Client: Here are the two sequences.

The target, an RxLR effector protein from the Patescibacteria group: MKLGDFARKHKTLFWSTNAYDQLDERAVVEAVLNYGDWETVKELFSIIGIKRTAEVFREWTRPELSRTNYYPKITHYFRLYFDRYAH

The starting nanobody: QVQLVESGGGSVQAGGSLRLSCAASGYTSSDFTTGWFRQAPGKEREGVAALSWSRGSTYYADSVKGRFTVSLDNAKNTVYLQMNSLKPEDTALYYCAAVDFGRYFPPLPEDMDYWGQGTQVTVSA

Backbone model:
Amino acid sequence: MKLGDFARKHKTLFWSTNAYDQLDERAVVEAVLNYGDWETVKELFSIIGIKRTAEVFREWTRPELSRTNYYPKITHYFRLYFDRYAH
Amino acid sequence: QVQLVESGGGSVQAGGSLRLSCAASGYTSSDFTTGWFRQAPGKEREGVAALSWSRGSTYYADSVKGRFTVSLDNAKNTVYLQMNSLKPEDTALYYCAAVDFGRYFPPLPEDMDYWGQGTQVTVSA
């Protein structure tokens, strides 16, 4: 399944656009981790992999960034989760 | 200040049942998630079950699905863990824990804000 098809299936997470095939991987990961339920998160893992999801998440939650698009409690949870399951 | 008090632990033979209780007091949010954890000697503390107070959604570890049931009594602010068909492998110190966060994910110990004291469950062969 392509990311555009996934975003189209979960369009309530991508309410700011209709251009699902133009969504990049960063935008999809941000939306799913911030707003998705656990089943949607697992579906994302099945499409791009937990390791790749963790790489994207870590790149955009680095402490050196002046801001992030992730909620603080989401950042805290997924740092713990990926440290445990996605070295 | 949130306080969690477990009760209902004890000894039982394999195949038996126990019900644990986690009474909560001092909470200030309706967006509360309670998780049950267990720790056997020499092992890491593991998440067993969780319940979102506002949504009623539940999570179960694969090792307990179909045997354990988590439920909430809103009137008593108490979460229950009904444990049926108990096995010796279920022997552990059981903790309730809570986080003031309504997003519903598998419980991780380091994500929890509040912890109970623990209650021992021992299952004899």
């Amino acid at each position: 399944m392509k990311l555009g098809d996934f975003a189209r299936k979960h369009k309530t997470l991508f309410w700011s656009t209709n251009a699902y095939d133009q969504l990049d991987e960063r935008a999809v990961v941000e939306a799913v981790l911030n707003y998705g339920d656990w089943e949607t998160v697992k579906e994302l893992f099945s499409i791009i992999g937990i390791k790749r999801t963790a790489e994207v998440f870590r790149e955009w939650t680095r402490p050196e960034l002046s801001r992030t698009n992730y909620y603080p409690k989401i950042t805290h949870y997924f740092r713990l989760y990926f440290d445990r399951y996605a070295h | 200040q949130v306080q969690l008090v477990e009760s209902g632990g004890g000894s039982v033979q394999a195949g038996g049942s126990l019900r644990l209780s986690c009474a909560a007091s001092g909470y200030t949010s309706s967006d509360f998630t309670t998780g049950w954890f267990r720790q056997a000697p020499g092992k890491e503390r593991e998440g067993v079950a969780a319940l979102s107070w506002s949504r009623g959604s539940t999570y179960y570890a694969d090792s307990v699905k179909g045997r354990f049931t988590v439920s909430l009594d809103n009137a008593k602010n108490t979460v229950y863990l009904q444990m049926n068909s108990l096995k010796p492998e279920d022997t552990a110190l059981y903790y309730c824990a809570a986080v003031d966060f309504g997003r519903y994910f598998p419980p991780l110990p380091e994500d929890m804000d509040y912890w109970g004291q623990g209650t021992q469950v021992t299952v004899s062969a």

Where is the site?

Consultant: It is a mostly helical surface of the target, including aromatic Trp38, Tyr77, Phe78 and Tyr81, aliphatic Ile74 and Leu80, and basic Lys73 and Arg84. The nanobody reaches it with CDR3. Numbering is sequential along each chain, with no antibody scheme. All the structures and binding effects here come from computation, not measurement.

Client: Each step builds on the best design so far. What does E110F do?

Consultant: It is predicted to be strongly deleterious. Binder Glu110 lies against target Leu80, its backbone hydrogen-bonding to His76. With phenylalanine, no reliable binding arrangement emerges. Since a backbone bond needs no particular side chain, the added bulk or lost charge may be responsible.

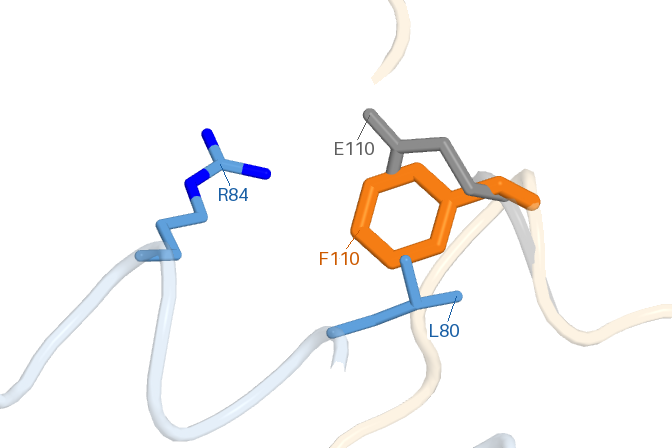
E110F near target Leu80 and Arg84, with the old side chain gray, the new one orange and target residues blue. The close-ups each come from a single predicted structure, whose polar contacts are dashed; some don't hold up in repeat predictions, and the text doesn't count them.

Client: What about F105D/P106L?

Consultant: The pair is predicted to bind far more weakly. Binder Phe105 nestles among target Trp38, Ile74, Tyr77 and Phe78, while binder Pro106 meets Trp38 and makes a backbone hydrogen bond to Tyr77. The variant has no dependable placement. Burying aspartate among hydrophobic groups is probably costly, though the substitutions cannot be separated.

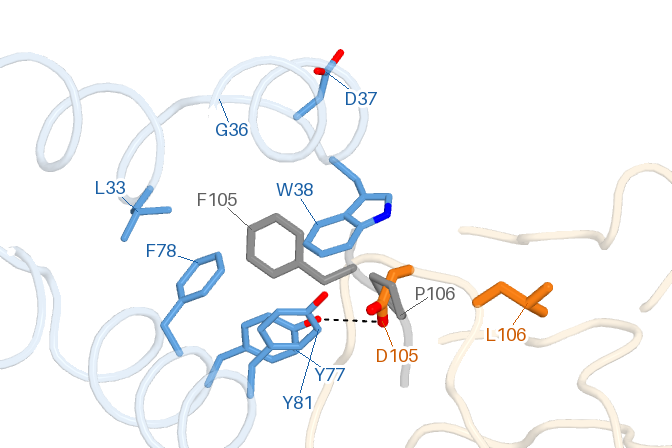
F105D/P106L beside target Trp38, Tyr77, Phe78 and Tyr81.

Client: And D100L/R103V/F105E?

Consultant: It comes out far behind in the prediction. Originally, binder Asp100 grazes target Lys73, and binder Arg103 rests on target Tyr35 and hydrogen-bonds to the Asn34 backbone. Afterward, the complex is too uncertain to read. An acid again replaces binder Phe105, a plausible but unisolated cause.

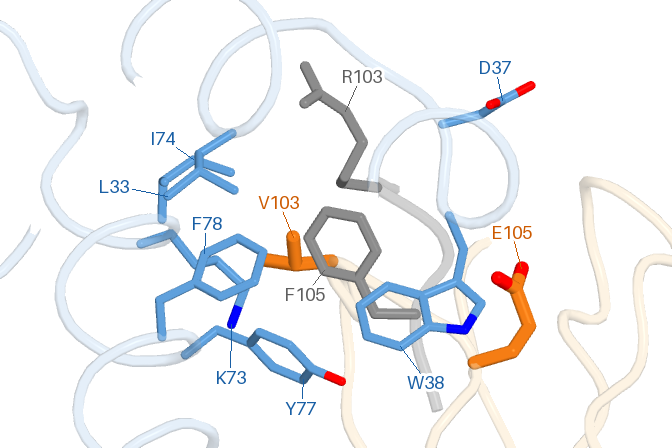
R103V/F105E with target Trp38, Ile74, Tyr77 and Phe78.

Client: How does D31N/F32L/D111F fare?

Consultant: It is predicted to bind more tightly and becomes the best design so far. Binder Asp111 meets only target Tyr77, whereas phenylalanine spreads across Lys73, His76, Tyr77 and Leu80, a surface suited to a broad nonpolar ring. The CDR1 positions, 31 and 32, have no lasting target contact either way, so Phe111 is the likeliest contributor, although all three change together.

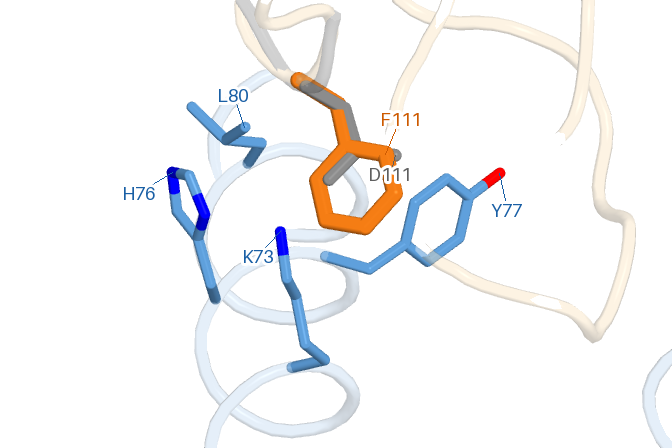
D111F beside target Lys73, His76, Tyr77 and Leu80.

Client: What happens with T28I/D113R?

Consultant: This is computed to be favorable, and both are carried forward. Binder Asp113 gives up its salt bridge to target Lys73, and neither Arg113 nor CDR1 residue 28 keeps steady contact. Binder Phe101 gains packing on target Tyr77, while binder Arg103 loses contacts with target Tyr35 and the Leu33 backbone. These changes do not clearly explain the gain.

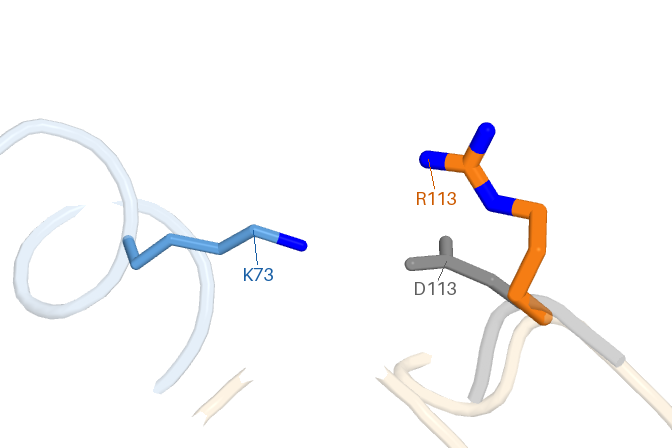
D113R near target Lys73.

Client: And F101I/F111T?

Consultant: That is expected to reduce affinity sharply. Binder Phe101 covers target Lys73, Ile74 and Tyr77, but isoleucine loses hold of them. Threonine at binder position 111 only skims target Tyr77 and Leu80, where the ring packed firmly. Losing both hydrophobic contact patches probably explains the drop.

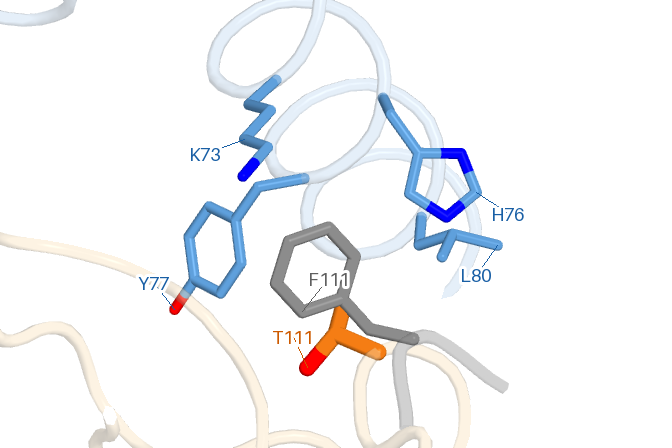
F111T beside target Lys73, His76, Tyr77 and Leu80.

Client: What does Y104A give?

Consultant: It comes out ahead in the prediction and is the new best design so far. Binder Tyr104 only brushes target Asp37 and Trp38, and alanine still brushes Trp38. No new contact accounts for the gain; perhaps shedding a bulky, little-used ring helps the loop settle.

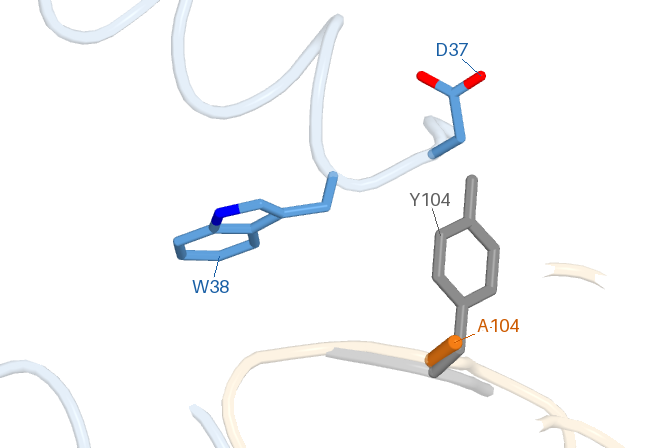
Y104A near target Asp37 and Trp38.

Client: And A104R at the same position?

Consultant: It is computed to be unfavorable, so alanine stays. Either side chain just grazes target Trp38. Elsewhere, binder Glu44 gains a salt bridge to target Arg84, and binder Phe105 loses contact with target Asp37. As with tyrosine, a large side chain here may disturb the loop while adding little.

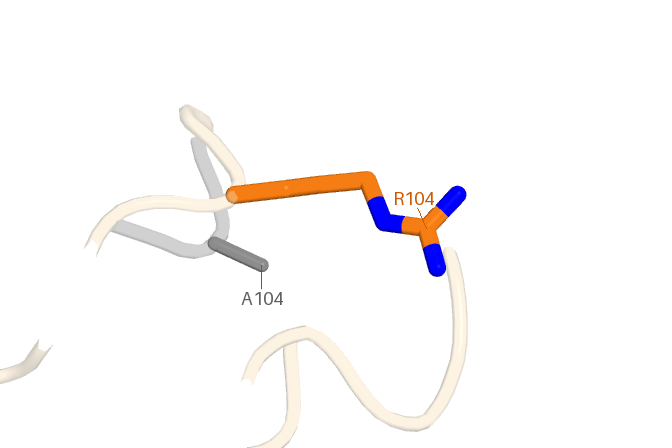
A104R, with no target residue close enough to draw.

Client: How about L108R?

Consultant: Much weaker binding is predicted. Binder Leu108 fits among target Tyr77, Leu80, Tyr81 and Arg84, and the arginine variant finds no convincing position on the target. It would put a positive charge in a largely hydrophobic niche beside another arginine, probably a poor match on both grounds.

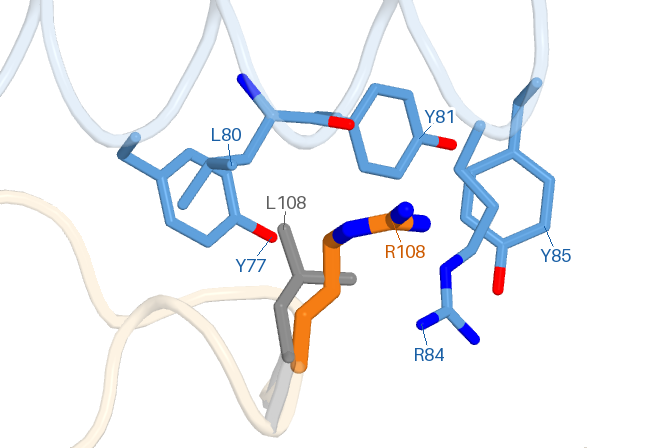
L108R laid onto the earlier design's pose, with target Tyr77, Leu80, Tyr81, Arg84 and Tyr85.

Client: What does R103K do?

Consultant: It is predicted to be neutral, and arginine is retained. Binder Arg103 now hydrogen-bonds to the target backbone at Asn34 and Gly36 and leans on Tyr35. Lysine, also long and positive, keeps those bonds and leans on target Ile74 instead.

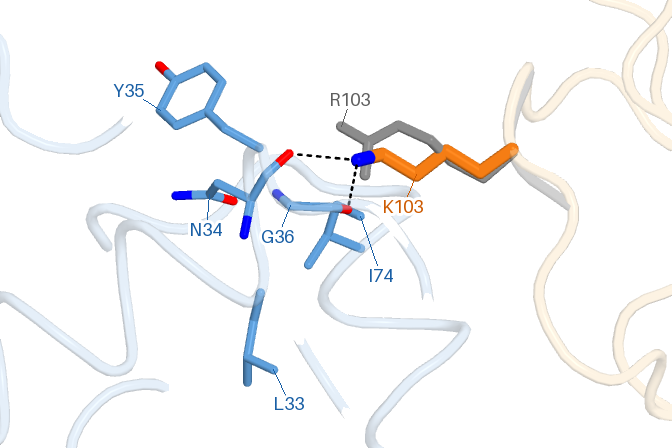
R103K with target Asn34, Tyr35, Gly36 and Ile74.

Client: And R103A/P109Y?

Consultant: The prediction is essentially unchanged, and neither is adopted. Alanine forfeits binder Arg103's hydrogen bonds and packing, while tyrosine loses binder Pro109's faint touch on target Arg84. Unless the substitutions offset each other, those contacts add little, perhaps because water can make similar hydrogen bonds.

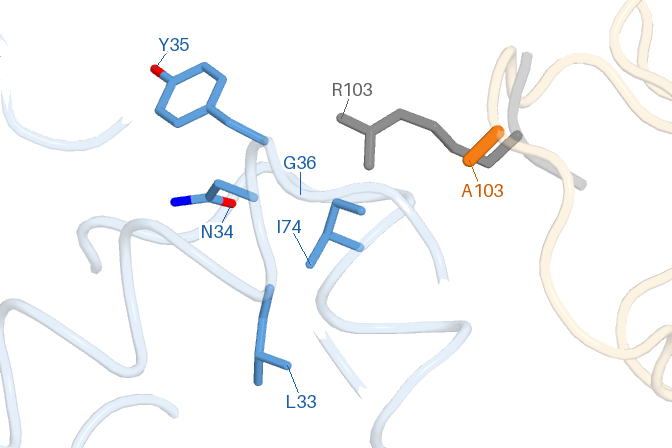
R103A with target Asn34, Tyr35, Gly36 and Ile74.

Client: What about R103G/F111I?

Consultant: This pair comes out behind in the prediction. Glycine loses binder Arg103's contacts, and binder Ile111 keeps target Tyr77 but no longer reaches Lys73, His76 or Leu80. Reduced coverage, extra loop flexibility from glycine, or both could be responsible.

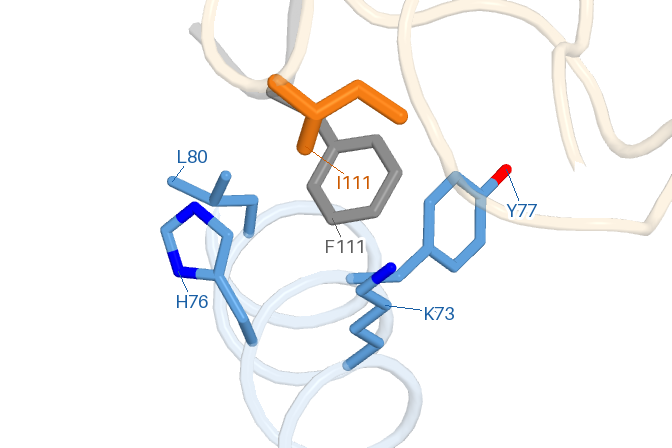
F111I beside target Lys73, His76, Tyr77 and Leu80.

Client: How does P106A compare?

Consultant: It comes out level in the prediction, so proline remains. Alanine preserves both binder Pro106's packing on target Trp38 and its backbone hydrogen bond to Tyr77. The proline ring therefore seems dispensable when another small residue holds the backbone in place.

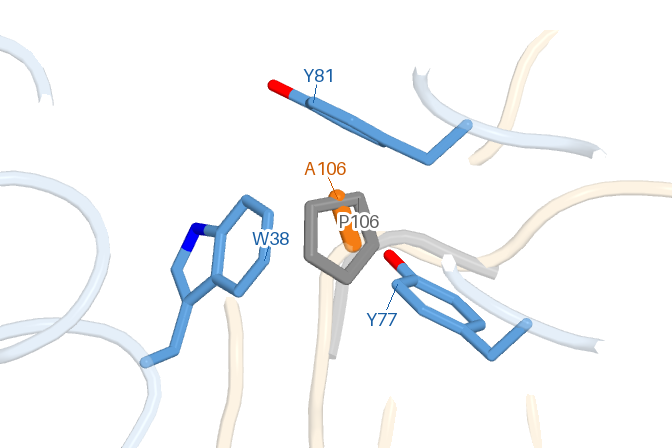
P106A with target Trp38, Tyr77 and Tyr81.

Client: And F101L/F111V?

Consultant: No real change in affinity is expected, and both phenylalanines stay. Binder Leu101 holds target Lys73 and Tyr77 but loses Ile74, while binder Val111 retains only Tyr77. Binder Arg55 gains a salt bridge to target Asp37 and a hydrogen bond to the Tyr35 backbone, which may compensate. In this combination, at least, neither ring is indispensable.

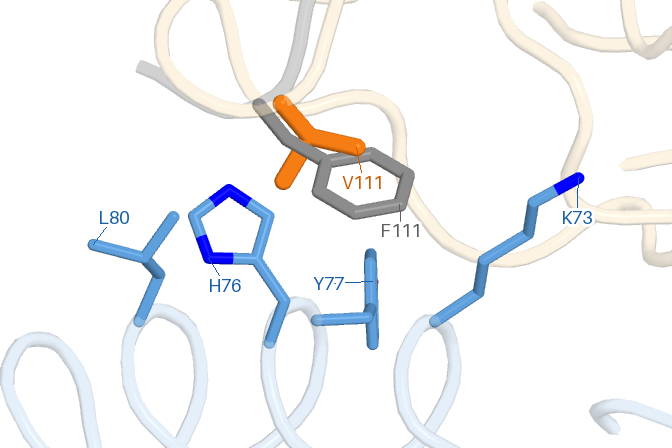
F111V beside target Lys73, His76, Tyr77 and Leu80.

Client: What does R103P/F105G/R113D do?

Consultant: It is computed to be highly unfavorable. Binder Gly105 scarcely reaches target Trp38 and Tyr77, where phenylalanine filled the space. Binder Pro103 trades arginine's hydrogen bonds for packing on target Ile74 and Tyr77, both of which binder Phe101 loses. Binder Asp113 restores the salt bridge to target Lys73, but that apparently cannot make up for the disrupted hydrophobic center.

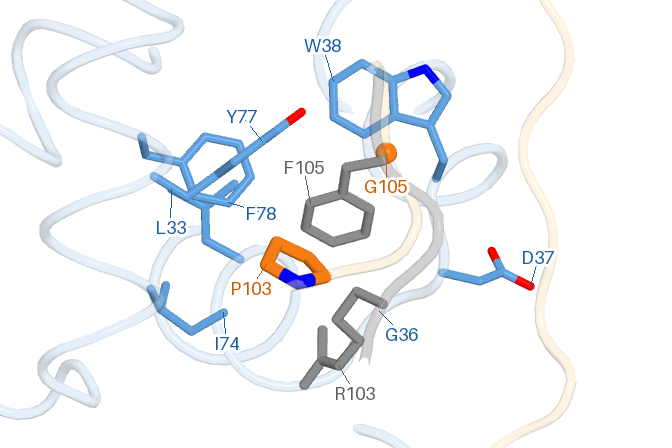
R103P/F105G with target Trp38, Ile74, Tyr77 and Phe78.

Client: What about D100E/R103S/L108W?

Consultant: It is predicted to bind more weakly, and the nanobody shifts on the target. Binder Trp108 keeps target Tyr77, Leu80 and Tyr81 but loses Arg84. Binder Ser103 moves against target Asp37 and Trp38, and binder Glu100 no longer grazes target Lys73. Binder Arg55 gains contacts, while Tyr59 and Phe101 lose some. Tryptophan may be too large for leucine's niche, but its effect is not isolated.

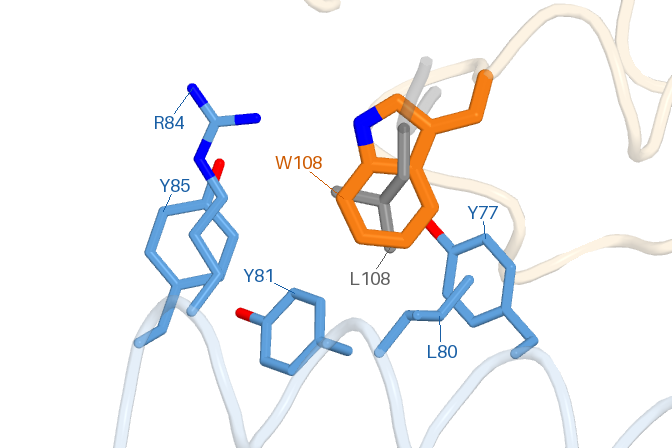
L108W with target Tyr77, Leu80, Tyr81, Arg84 and Tyr85.

Client: And F111R?

Consultant: A large loss of affinity is expected. Arginine holds none of binder Phe111's contacts with target Lys73, His76, Tyr77 and Leu80. The nanobody moves, and its Glu110 also leaves target Leu80. A positive charge probably suits this partly hydrophobic surface poorly, especially near Lys73.

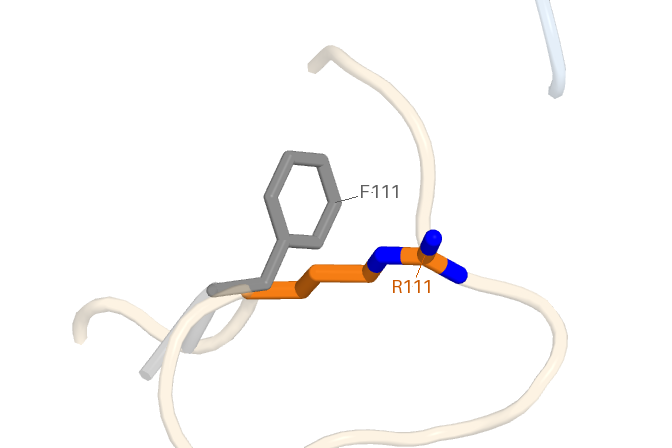
F111R, with the old binder laid onto the new pose and no target residue close enough to draw.

Client: How does R103G/A104D/F111L fare?

Consultant: The combination is predicted to be deleterious. Binder Leu111 keeps target His76, Tyr77 and Leu80 but misses Lys73, and binder Gly103 loses arginine's contacts. Binder Asp104 adds a hydrogen bond to the target's Trp38 backbone, and binder Glu44 and Pro109 engage target Arg84, without rescuing it. Both variants with Gly103 fall behind, which hints at loop flexibility, though both also replace Phe111.

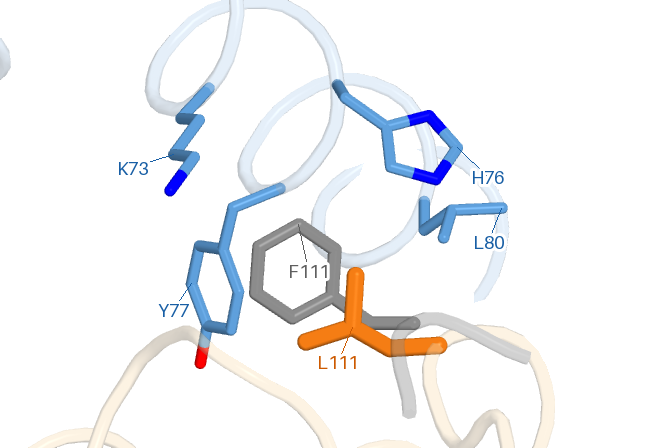
F111L beside target Lys73, His76, Tyr77 and Leu80.

Client: And A104T?

Consultant: Its predicted effect is neutral, so alanine is kept. Binder Thr104, like alanine, only brushes target Trp38. This fits a position that tolerates small side chains better than large ones.

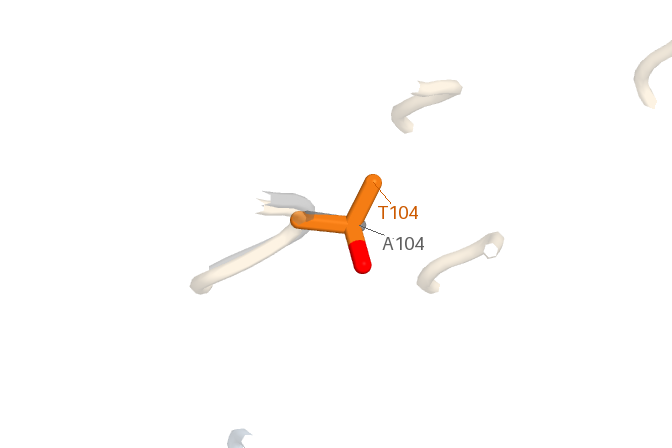
A104T, with no target residue close enough to draw.

Client: Which design is best overall?

Consultant: The one carrying T28I/D31N/F32L/Y104A/D111F/D113R. It is predicted to bind far more tightly than the start, with a confidently modelled interface.

Its sequence: QVQLVESGGGSVQAGGSLRLSCAASGYISSNLTTGWFRQAPGKEREGVAALSWSRGSTYYADSVKGRFTVSLDNAKNTVYLQMNSLKPEDTALYYCAAVDFGRAFPPLPEFMRYWGQGTQVTVSA

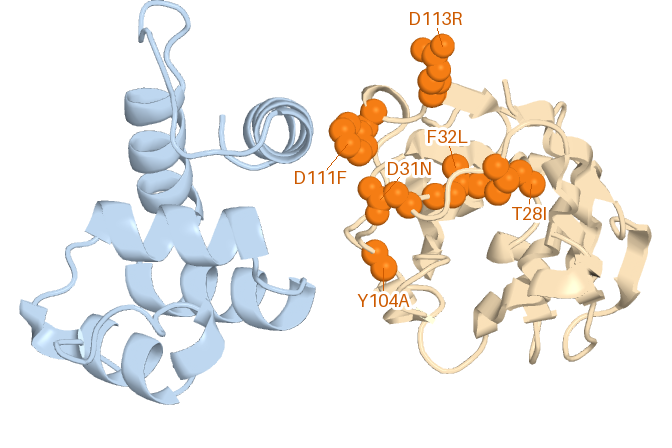
The final complex, with the target pale blue, the binder pale orange and side chains that differ from the start as orange spheres.

Client: So what does this target want from a binder?

Consultant: The predictions favor a hydrophobic CDR3 gathered around target Tyr77. At binder position 105 they favor phenylalanine, against target Trp38, Tyr77 and Phe78; every variant replacing it falls far behind, though always with other substitutions. Position 108 suits leucine, between target Tyr77, Leu80, Tyr81 and Arg84. Phenylalanines at binder positions 101 and 111 cover the target stretch from Lys73 to Leu80, although leucine and valine, respectively, are tolerated together.

Around that core, the predictions favor small residues at binder position 104, such as alanine or threonine, and at 106, proline or alanine. Binder Glu110, which finally rests on target Leu80 and forms a salt bridge with Arg84, is worth keeping. Binder position 103 accepts arginine or lysine, and its hydrogen bonds appear optional, as does the salt bridge from 113.

The predictions argue against arginine at binder positions 108 and 111, large side chains at 104, phenylalanine at 110 and, less certainly, acids or glycine at 105 and glycine at 103. Overall, they favor well-fitted nonpolar packing over additional polar contacts.